Design review of a nanobody against a Fic family protein

The target was a Fic family protein, or possibly one domain of it, with this sequence: MIEELCDYVNERWNEKSPLHLASYVMWRLNWIHPFTDGNGRTSRAASYLILCVKLGYLLPGKLTIPEQISADKRPYYKALEEADIAWREGKIDLTAMKELLGSMLAAQLVAVHEDSKLGGE

The starting nanobody was: QVQLQESGGGLVQPGGSLRLSCAASGRILWNSEYSWFRQAPGKEREFVAVALWDEDFFFYADSVQGRFTVSRDDAKNTVYLQMNSLKPEDTAVYYCAIFGPGGRGPAYPYWGQGTQVTVSS

The two are predicted to dock like this:
Amino acid sequence: MIEELCDYVNERWNEKSPLHLASYVMWRLNWIHPFTDGNGRTSRAASYLILCVKLGYLLPGKLTIPEQISADKRPYYKALEEADIAWREGKIDLTAMKELLGSMLAAQLVAVHEDSKLGGE
Amino acid sequence: QVQLQESGGGLVQPGGSLRLSCAASGRILWNSEYSWFRQAPGKEREFVAVALWDEDFFFYADSVQGRFTVSRDDAKNTVYLQMNSLKPEDTAVYYCAIFGPGGRGPAYPYWGQGTQVTVSS
């Protein structure tokens, strides 16, 4: 099962968007549940790492996606459940997770922009 | 080196529309993020809108939600802000910003020079 996760990411690396791959890793690693504990935190860290690698830079700011999820996990659990439901029918459907991670990425970057000085200082 | 130039500002009556453009000269990477900010006289710079380059994901400040629309033209290396139903409170200098690697180590924002929008009877 971990092999299938790795195969998907490697095979789709140049086809799928950063948010799609980050959403897939977030969901799939949680779904596989390979550890006795820490699956949620590991999935969130791995997803965030994949996003940074695909974007080509370390995402700045303190209001990170993992921090936002930790502050309120209810939308995150709902997004995981929706992906699980689709998977029961043999479909990969990451729409809810992509929307969640996308909105949290925007919030993270907005916070950084609001702290920036005008004129490219 | 990325340089940004806003255009399309001007004087408009309340209820009118304007379309701002932000043309980038130099290399813009597909993994960049764009945003619009504004600064009214005597006020702090505030967030208006943000878009991710490689995603159809957009996020707006509450004060402009439903009235302003961000879009981009990848072929022209240009970002747009369509402003409808303009109010006197929208009077400000509008700045384009791009966040991304810019080809120079860690990601940091690039700012344009600004374009004046005046909404007045």
């Amino acid at each position: 099962m971990i092999e299938e996760l790795c195969d998907y990411v490697n095979e789709r690396w140049n086809e799928k968007s950063p948010l799609h791959l980050a959403s897939y890793v977030m969901w799939r690693l949680n779904w596989i549940h390979p550890f006795t504990d820490g699956n949620g935190r590991t999935s969130r860290a791995a997803s965030y790492l994949i996003l940074c690698v695909k974007l080509g830079y370390l995402l700045p700011g303190k209001l990170t996606i993992p921090e936002q999820i930790s502050a309120d996990k209810r939308p995150y659990y709902k997004a995981l459940e929706e992906a699980d439901i689709a998977w029961r029918e043999g479909k990969i459907d990451l729409t809810a997770m992509k929307e969640l991670l996308g909105s949290m990425l925007a919030a993270q970057l907005v916070a950084v922009h609001e702290d920036s000085k005008l004129g490219g200082e | 080196q990325v340089q940004l130039q806003e255009s399309g500002g001007g004087l408009v009556q309340p209820g009118g529309s304007l379309r701002l453009s932000c043309a980038a000269s130099g290399r813009i990477l597909w993994n960049s993020e764009y945003s619009w900010f504004r600064q009214a006289p005597g006020k702090e710079r505030e967030f208006v809108a943000v878009a991710l380059w490689d995603e159809d994901f957009f996020f707006y400040a509450d004060s402009v939600q439903g009235r302003f629309t961000v879009s981009r033209d990848d072929a022209k290396n240009t970002v747009y802000l369509q402003m409808n139903s303009l109010k006197p409170e929208d009077t400000a200098v509008y700045y384009c910003a791009i966040f991304g690697p810019g080809g120079r180590g860690p990601a940091y924002p690039y700012w344009g020079q600004g374009t004046q929008v005046t909404v007045s009877s």

The site was largely helical. The binder initially lay against target L105, A106, L109, V110, V112 and H113, and also reached target L55 and the loop residues S17 and Y57. Residues are numbered sequentially along each chain, not by an antibody scheme.

All structures and binding outcomes here were computed, not measured. Each variant was built on and compared with the baseline, the best design up to that point.

1. S to R at position 35 (CDR1) and L to V at position 52 (CDR2) made predicted binding weaker. S35 had made no steady contact, while L52 had rested on target L105. The variant could not be placed reliably, so crowding by arginine and lost reach with valine were only possible explanations.

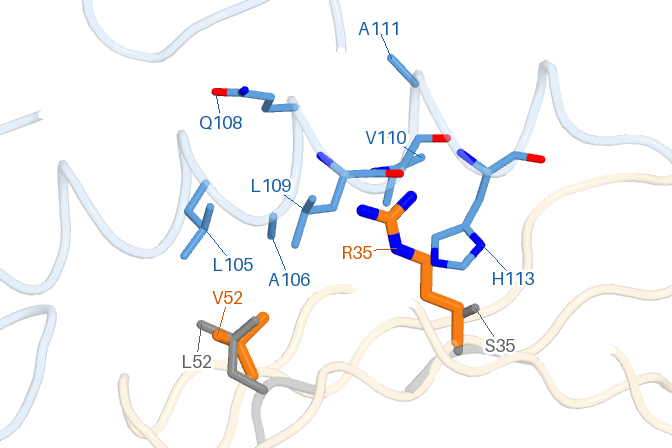
Mutations at positions 35 and 52 overlaid on the earlier pose near target L105, L109 and H113, with old side chains gray, new ones orange and target residues blue. Only one of the repeated predictions is pictured each time, with dashes for its possible hydrogen bonds; the discussion ignores those that don't recur across predictions.

2. E to L at position 55 (CDR2), P to R at position 101 and P to D at position 109 (both CDR3), versus the baseline: much stronger predicted binding. Leucine traded a hydrogen bond to target S17 for packing on target P18, K54 and L55, a patch whose hydrocarbon surfaces suit it. Where proline had only grazed target H113 and S116, aspartate hydrogen-bonded to both. R101 lost proline's contact with target Y57. The pose also shifted, so no single mutation could be credited. All three were carried forward.

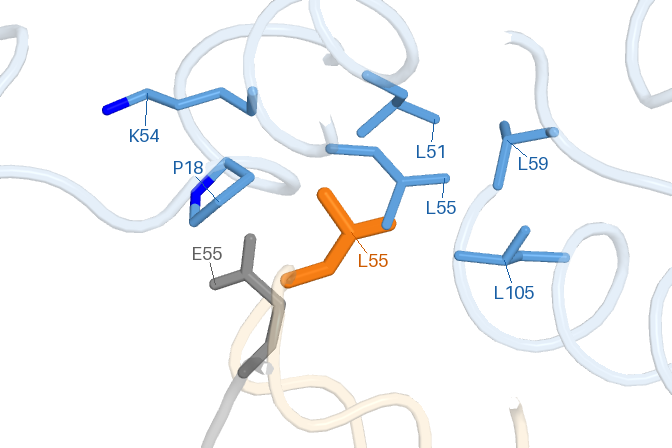
E to L at position 55 near target P18, K54 and L55, with the old binder laid onto the new pose.

3. E to A at position 33 (CDR1), F to L at position 99 (CDR3) and D to L at position 109 were evaluated together, and the prediction was strongly unfavorable. Alanine hardly reached target L109, which E33 had covered. Leucine at 109 still lay against target H113 and S116 but could not hydrogen-bond to them. Binder L99 gained contacts in a shifted pose, apparently without compensating.

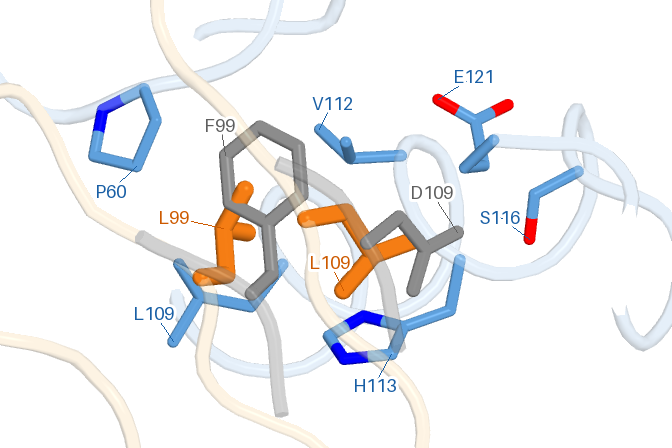
Leucines at positions 99 and 109 beside target P60, V112, H113 and S116.

4. With L to M at position 55, F to K at position 59 (CDR2) and A to S at position 97 (CDR3), the binder was expected to grip far more loosely. No dependable pose emerged. F59 had covered target G102, S103 and A106, small residues that let a ring lie close to the helix. Charged lysine plausibly suited them poorly, though the other mutations may have contributed.

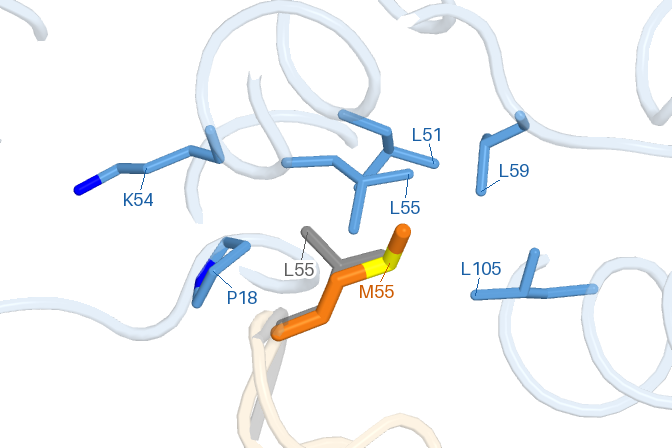
L to M at position 55, overlaid on the earlier pose near target P18, K54 and L55.

5. The variant with F to D at position 57 (CDR2) and F to L at position 59 was predicted to bind much less strongly than the baseline. Its placement was uncertain. F57 had spanned target G102, L105, A106 and L109, next to F59. Removing both rings and bringing a charge to this nonpolar face probably undermined the packing.

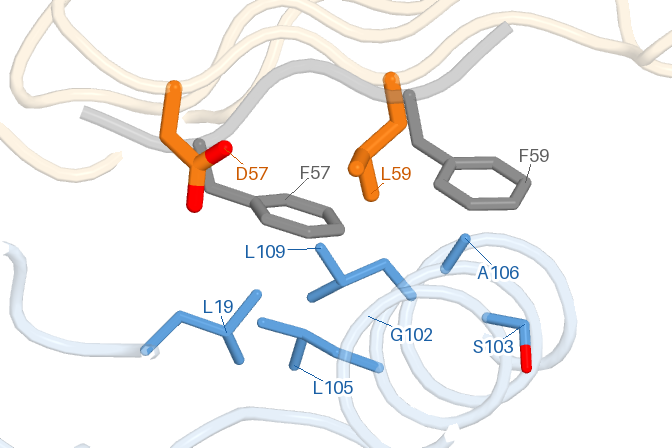
Mutations at positions 57 and 59, overlaid on the earlier pose near target G102, A106 and L109.

6. Checked in silico, D to E at position 56 (CDR2) with F to L at position 99 looked like an upgrade. The longer glutamate reached target P18, where aspartate had made no steady contact. L99 preserved the packing on target P60 and V112, and binder E33 gained contact with target H113. Both mutations were kept, which suggested that L99 had not been the main problem in variant 3.

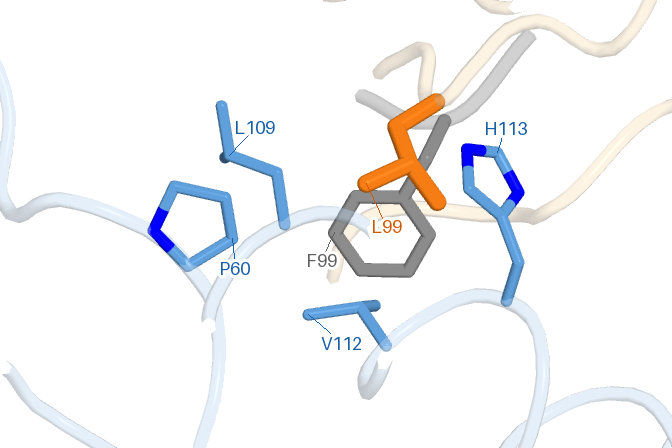
F to L at position 99 beside target P60 and V112.

7. W to M at position 30 (CDR1), F to I at position 57 and A to Y at position 97 made modelled binding far weaker. The complex could not be predicted with confidence. W30 had lain against target Y57, and A97 against target H113. Two contacting rings were removed, and tyrosine may have been too large for alanine's place.

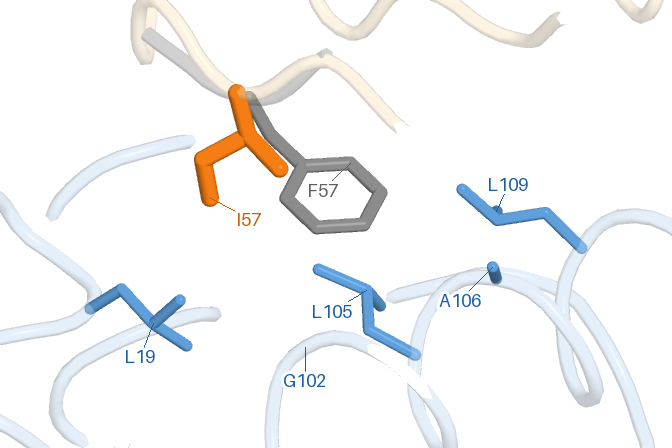
F to I at position 57, overlaid on the earlier pose near target L105, A106 and L109.

8. E to N at position 33, F to S at position 57 and A to H at position 97, versus the baseline: much weaker predicted binding. There was no trustworthy pose to inspect. E33 had hydrogen-bonded to target H113, and histidine at 97 added bulk beside that same residue. Serine offered little to replace F57's nonpolar surface.

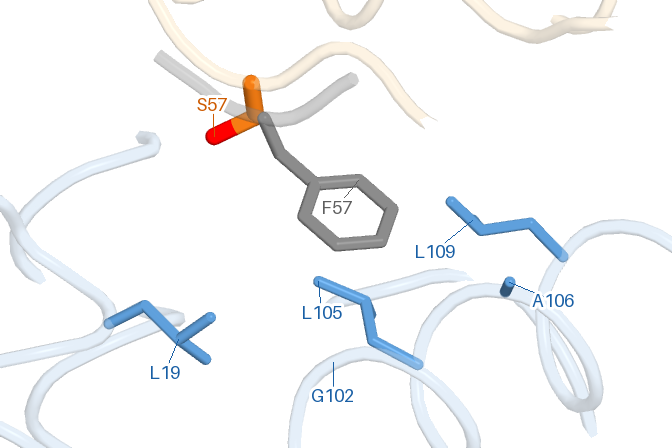
F to S at position 57, overlaid on the earlier pose near target G102, L105 and L109.

9. W to D at position 30 and F to L at position 57 were evaluated, and the computed call was strongly unfavorable. Aspartate lost tryptophan's contact with target Y57. Leucine still covered target G102, L105 and A106 but missed target L109, and binder V50 and F59 also lost contacts. Hydrophobicity alone at 57 may not have been enough.

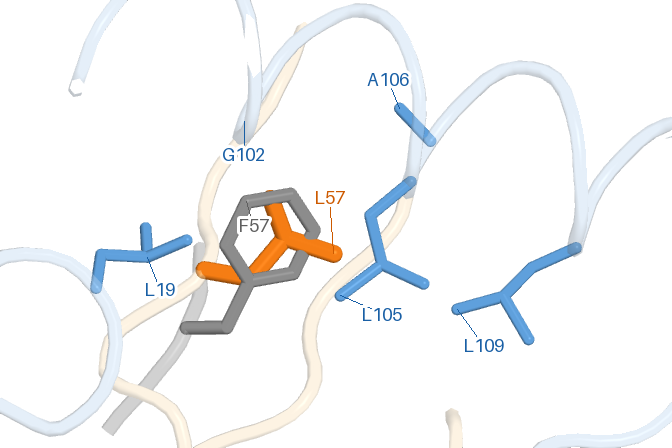
F to L at position 57 beside target G102, L105, A106 and L109.

10. With S to T at position 35 and Y to M at position 110 (CDR3), the binder was expected to grip about as tightly as the baseline. Threonine's hydroxyl preserved the hydrogen bond that S35 by then made to target H113, and its extra packing there brought no evident gain. Neither residue at 110 made steady contact. The baseline stood.

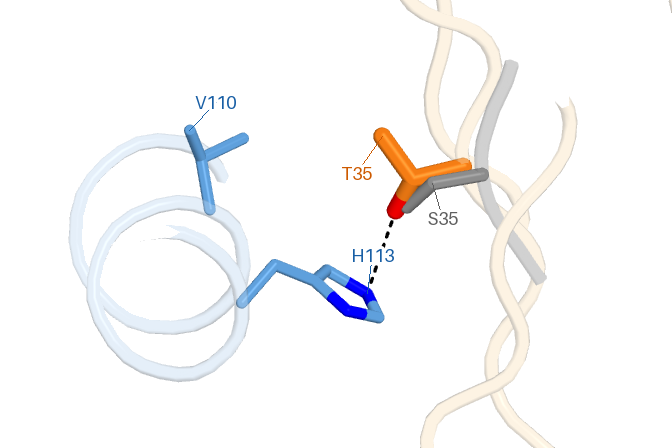
S to T at position 35 beside target V110 and H113.

11. The variant with D to Y at position 109 and Y to K at position 110 was predicted to bind less strongly. Tyrosine settled on target V112, giving up aspartate's hydrogen bond to H113 and its packing on H113 and S116. Position 110 still made no steady contact, so 109 was the likelier cause.

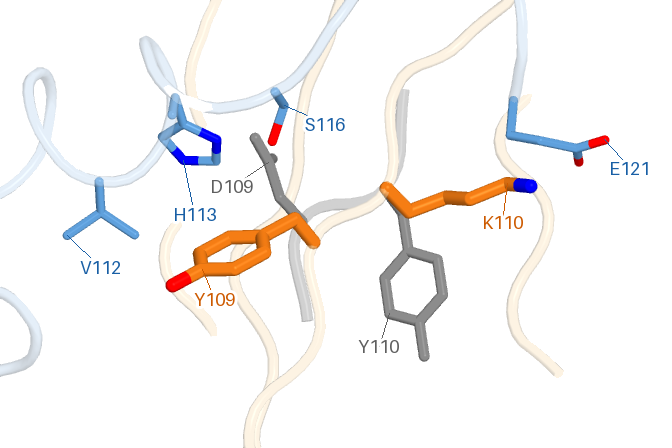
Mutations at positions 109 and 110 near target V112, H113 and S116.

12. Checked in silico, E to Y at position 33 with F to N at position 59 looked like a major downgrade. Tyrosine retained glutamate's contacts and added a hydrogen bond to the backbone of target L109. Asparagine kept only target A106, losing G102 and S103. The contacts pointed to the missing ring at 59, although neither mutation was tested alone.

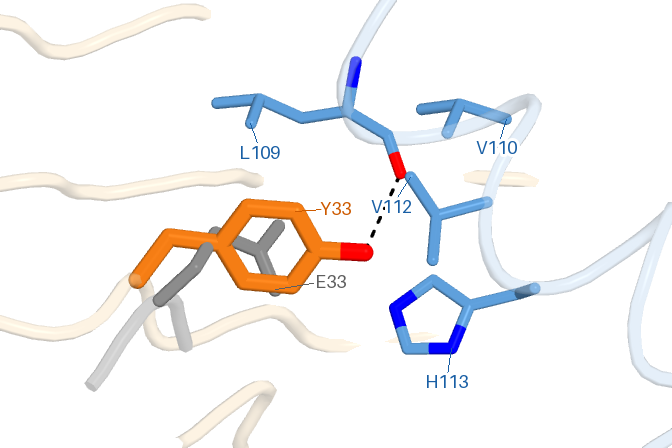
E to Y at position 33 beside target L109 and H113.

13. W to D at position 30 and D to L at position 109 made predicted binding weaker. The contact with target Y57 disappeared, and leucine packed on target H113 and S116 without aspartate's hydrogen bond. Variant 9 shared D30 and fared worse still, which suggested that its mutation at 57 was the costlier partner.

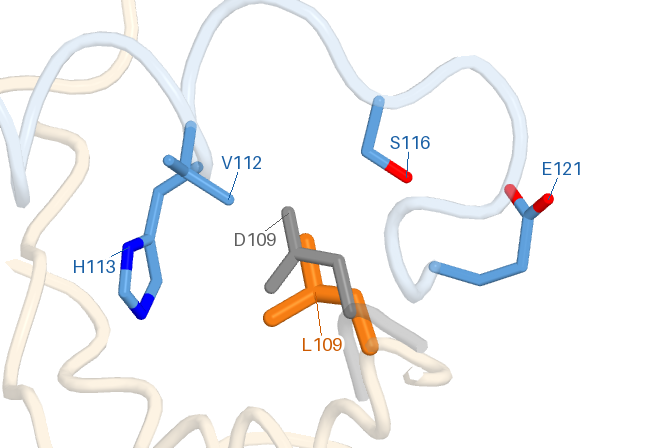
D to L at position 109 beside target H113 and S116.

14. W to S at position 30, D to N at position 54 (CDR2) and D to I at position 109, versus the baseline: weaker predicted binding. N54 gained packing on target L55. However, serine lost target Y57, and isoleucine lay on target V112 and H113 without a hydrogen bond. Nonpolar contact at 109 again seemed a poor substitute.

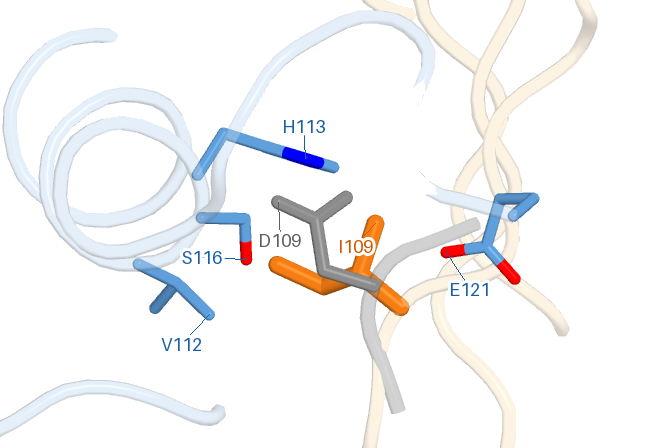
D to I at position 109 beside target V112, H113 and S116.

15. E to I at position 56, F to M at position 57 and R to Q at position 101 were evaluated, and the prediction was strongly unfavorable. The binder found no convincing pose. E56 had touched target P18, while R101 had only brushed target L58. As with earlier replacements of F57, loss of the flat, rigid ring was the leading suspect.

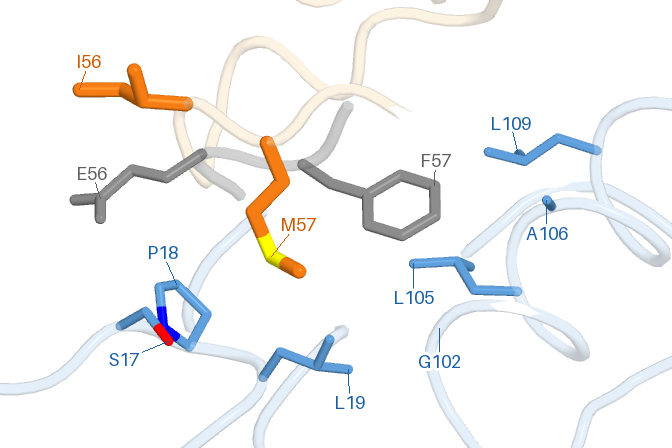
Mutations at positions 56 and 57, overlaid on the earlier pose near target P18, L105 and A106.

16. With L to I at position 52, G to T at position 102 and A to I at position 107 (the last two in CDR3), the binder was expected to grip more tightly. I107 reached target Y57 and P60, where alanine had made no steady contact, plausibly adding useful nonpolar burial. Position 52 switched from target L55 to target L109, while T102, like the glycine, made no steady contact. Binder N31 gained a backbone hydrogen bond to target Y57. The three mutations together became the baseline.

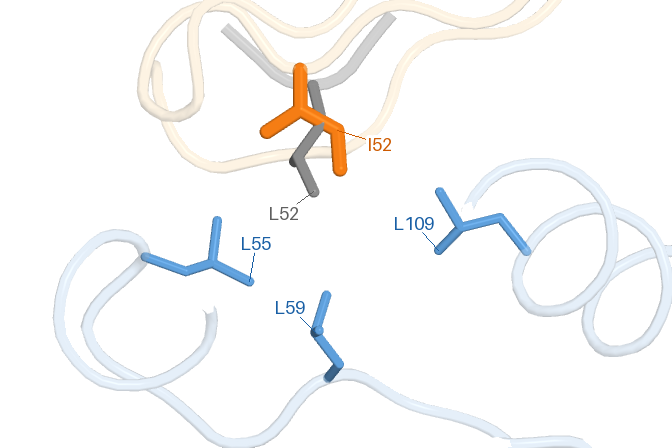
L to I at position 52 near target L55 and L109.

17. The variant with S to A at position 35, L to S at position 55 and Y to F at position 108 (CDR3) was predicted to bind much less strongly. Alanine lacked the hydroxyl that had bonded to target H113, and serine lost leucine's packing on target P18, K54 and L55. F108 touched target H113, but in a different pose, suggesting that the earlier arrangement had lost its anchors.

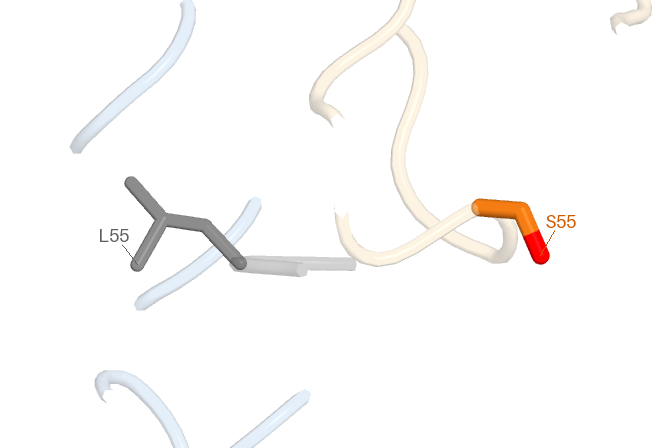
L to S at position 55, with the old binder laid onto the new pose and no target residues drawn.

The best design overall was variant 16, which also carried the mutations of variants 2 and 6. It had a confidently modelled interface and far stronger predicted binding than the start. Its sequence was: QVQLQESGGGLVQPGGSLRLSCAASGRILWNSEYSWFRQAPGKEREFVAVAIWDLEFFFYADSVQGRFTVSRDDAKNTVYLQMNSLKPEDTAVYYCAILGRTGRGPIYDYWGQGTQVTVSS

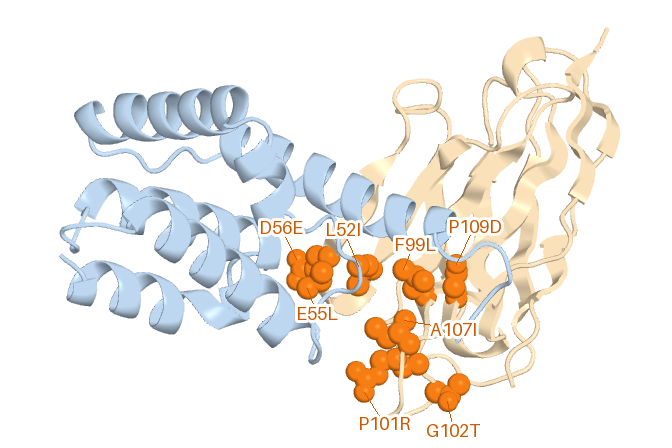
The final complex, with the target pale blue, the binder pale orange and side chains that differ from the start as orange spheres.

For this target, the predictions favored binder F57 and F59 on the helix face around target G102 and A106. They favored hydrophobic side chains at 55 against target P18, K54 and L55, at 52 against target L109, at 99 against target V112, and at 107 against target Y57 and P60. Glutamate at 56 extended the contact to target S17 and P18. Around target H113, they favored hydrogen-bonding partners: binder E33, serine or threonine at 35, and D109, supported by packing from framework F37 and W111.

Because mutations always came in groups, these preferences remained inferences. The predictions argued most consistently against replacing either phenylalanine or putting a hydrophobic residue in place of D109. Variants that replaced W30 or enlarged A97 also fared poorly, though always alongside other suspect mutations.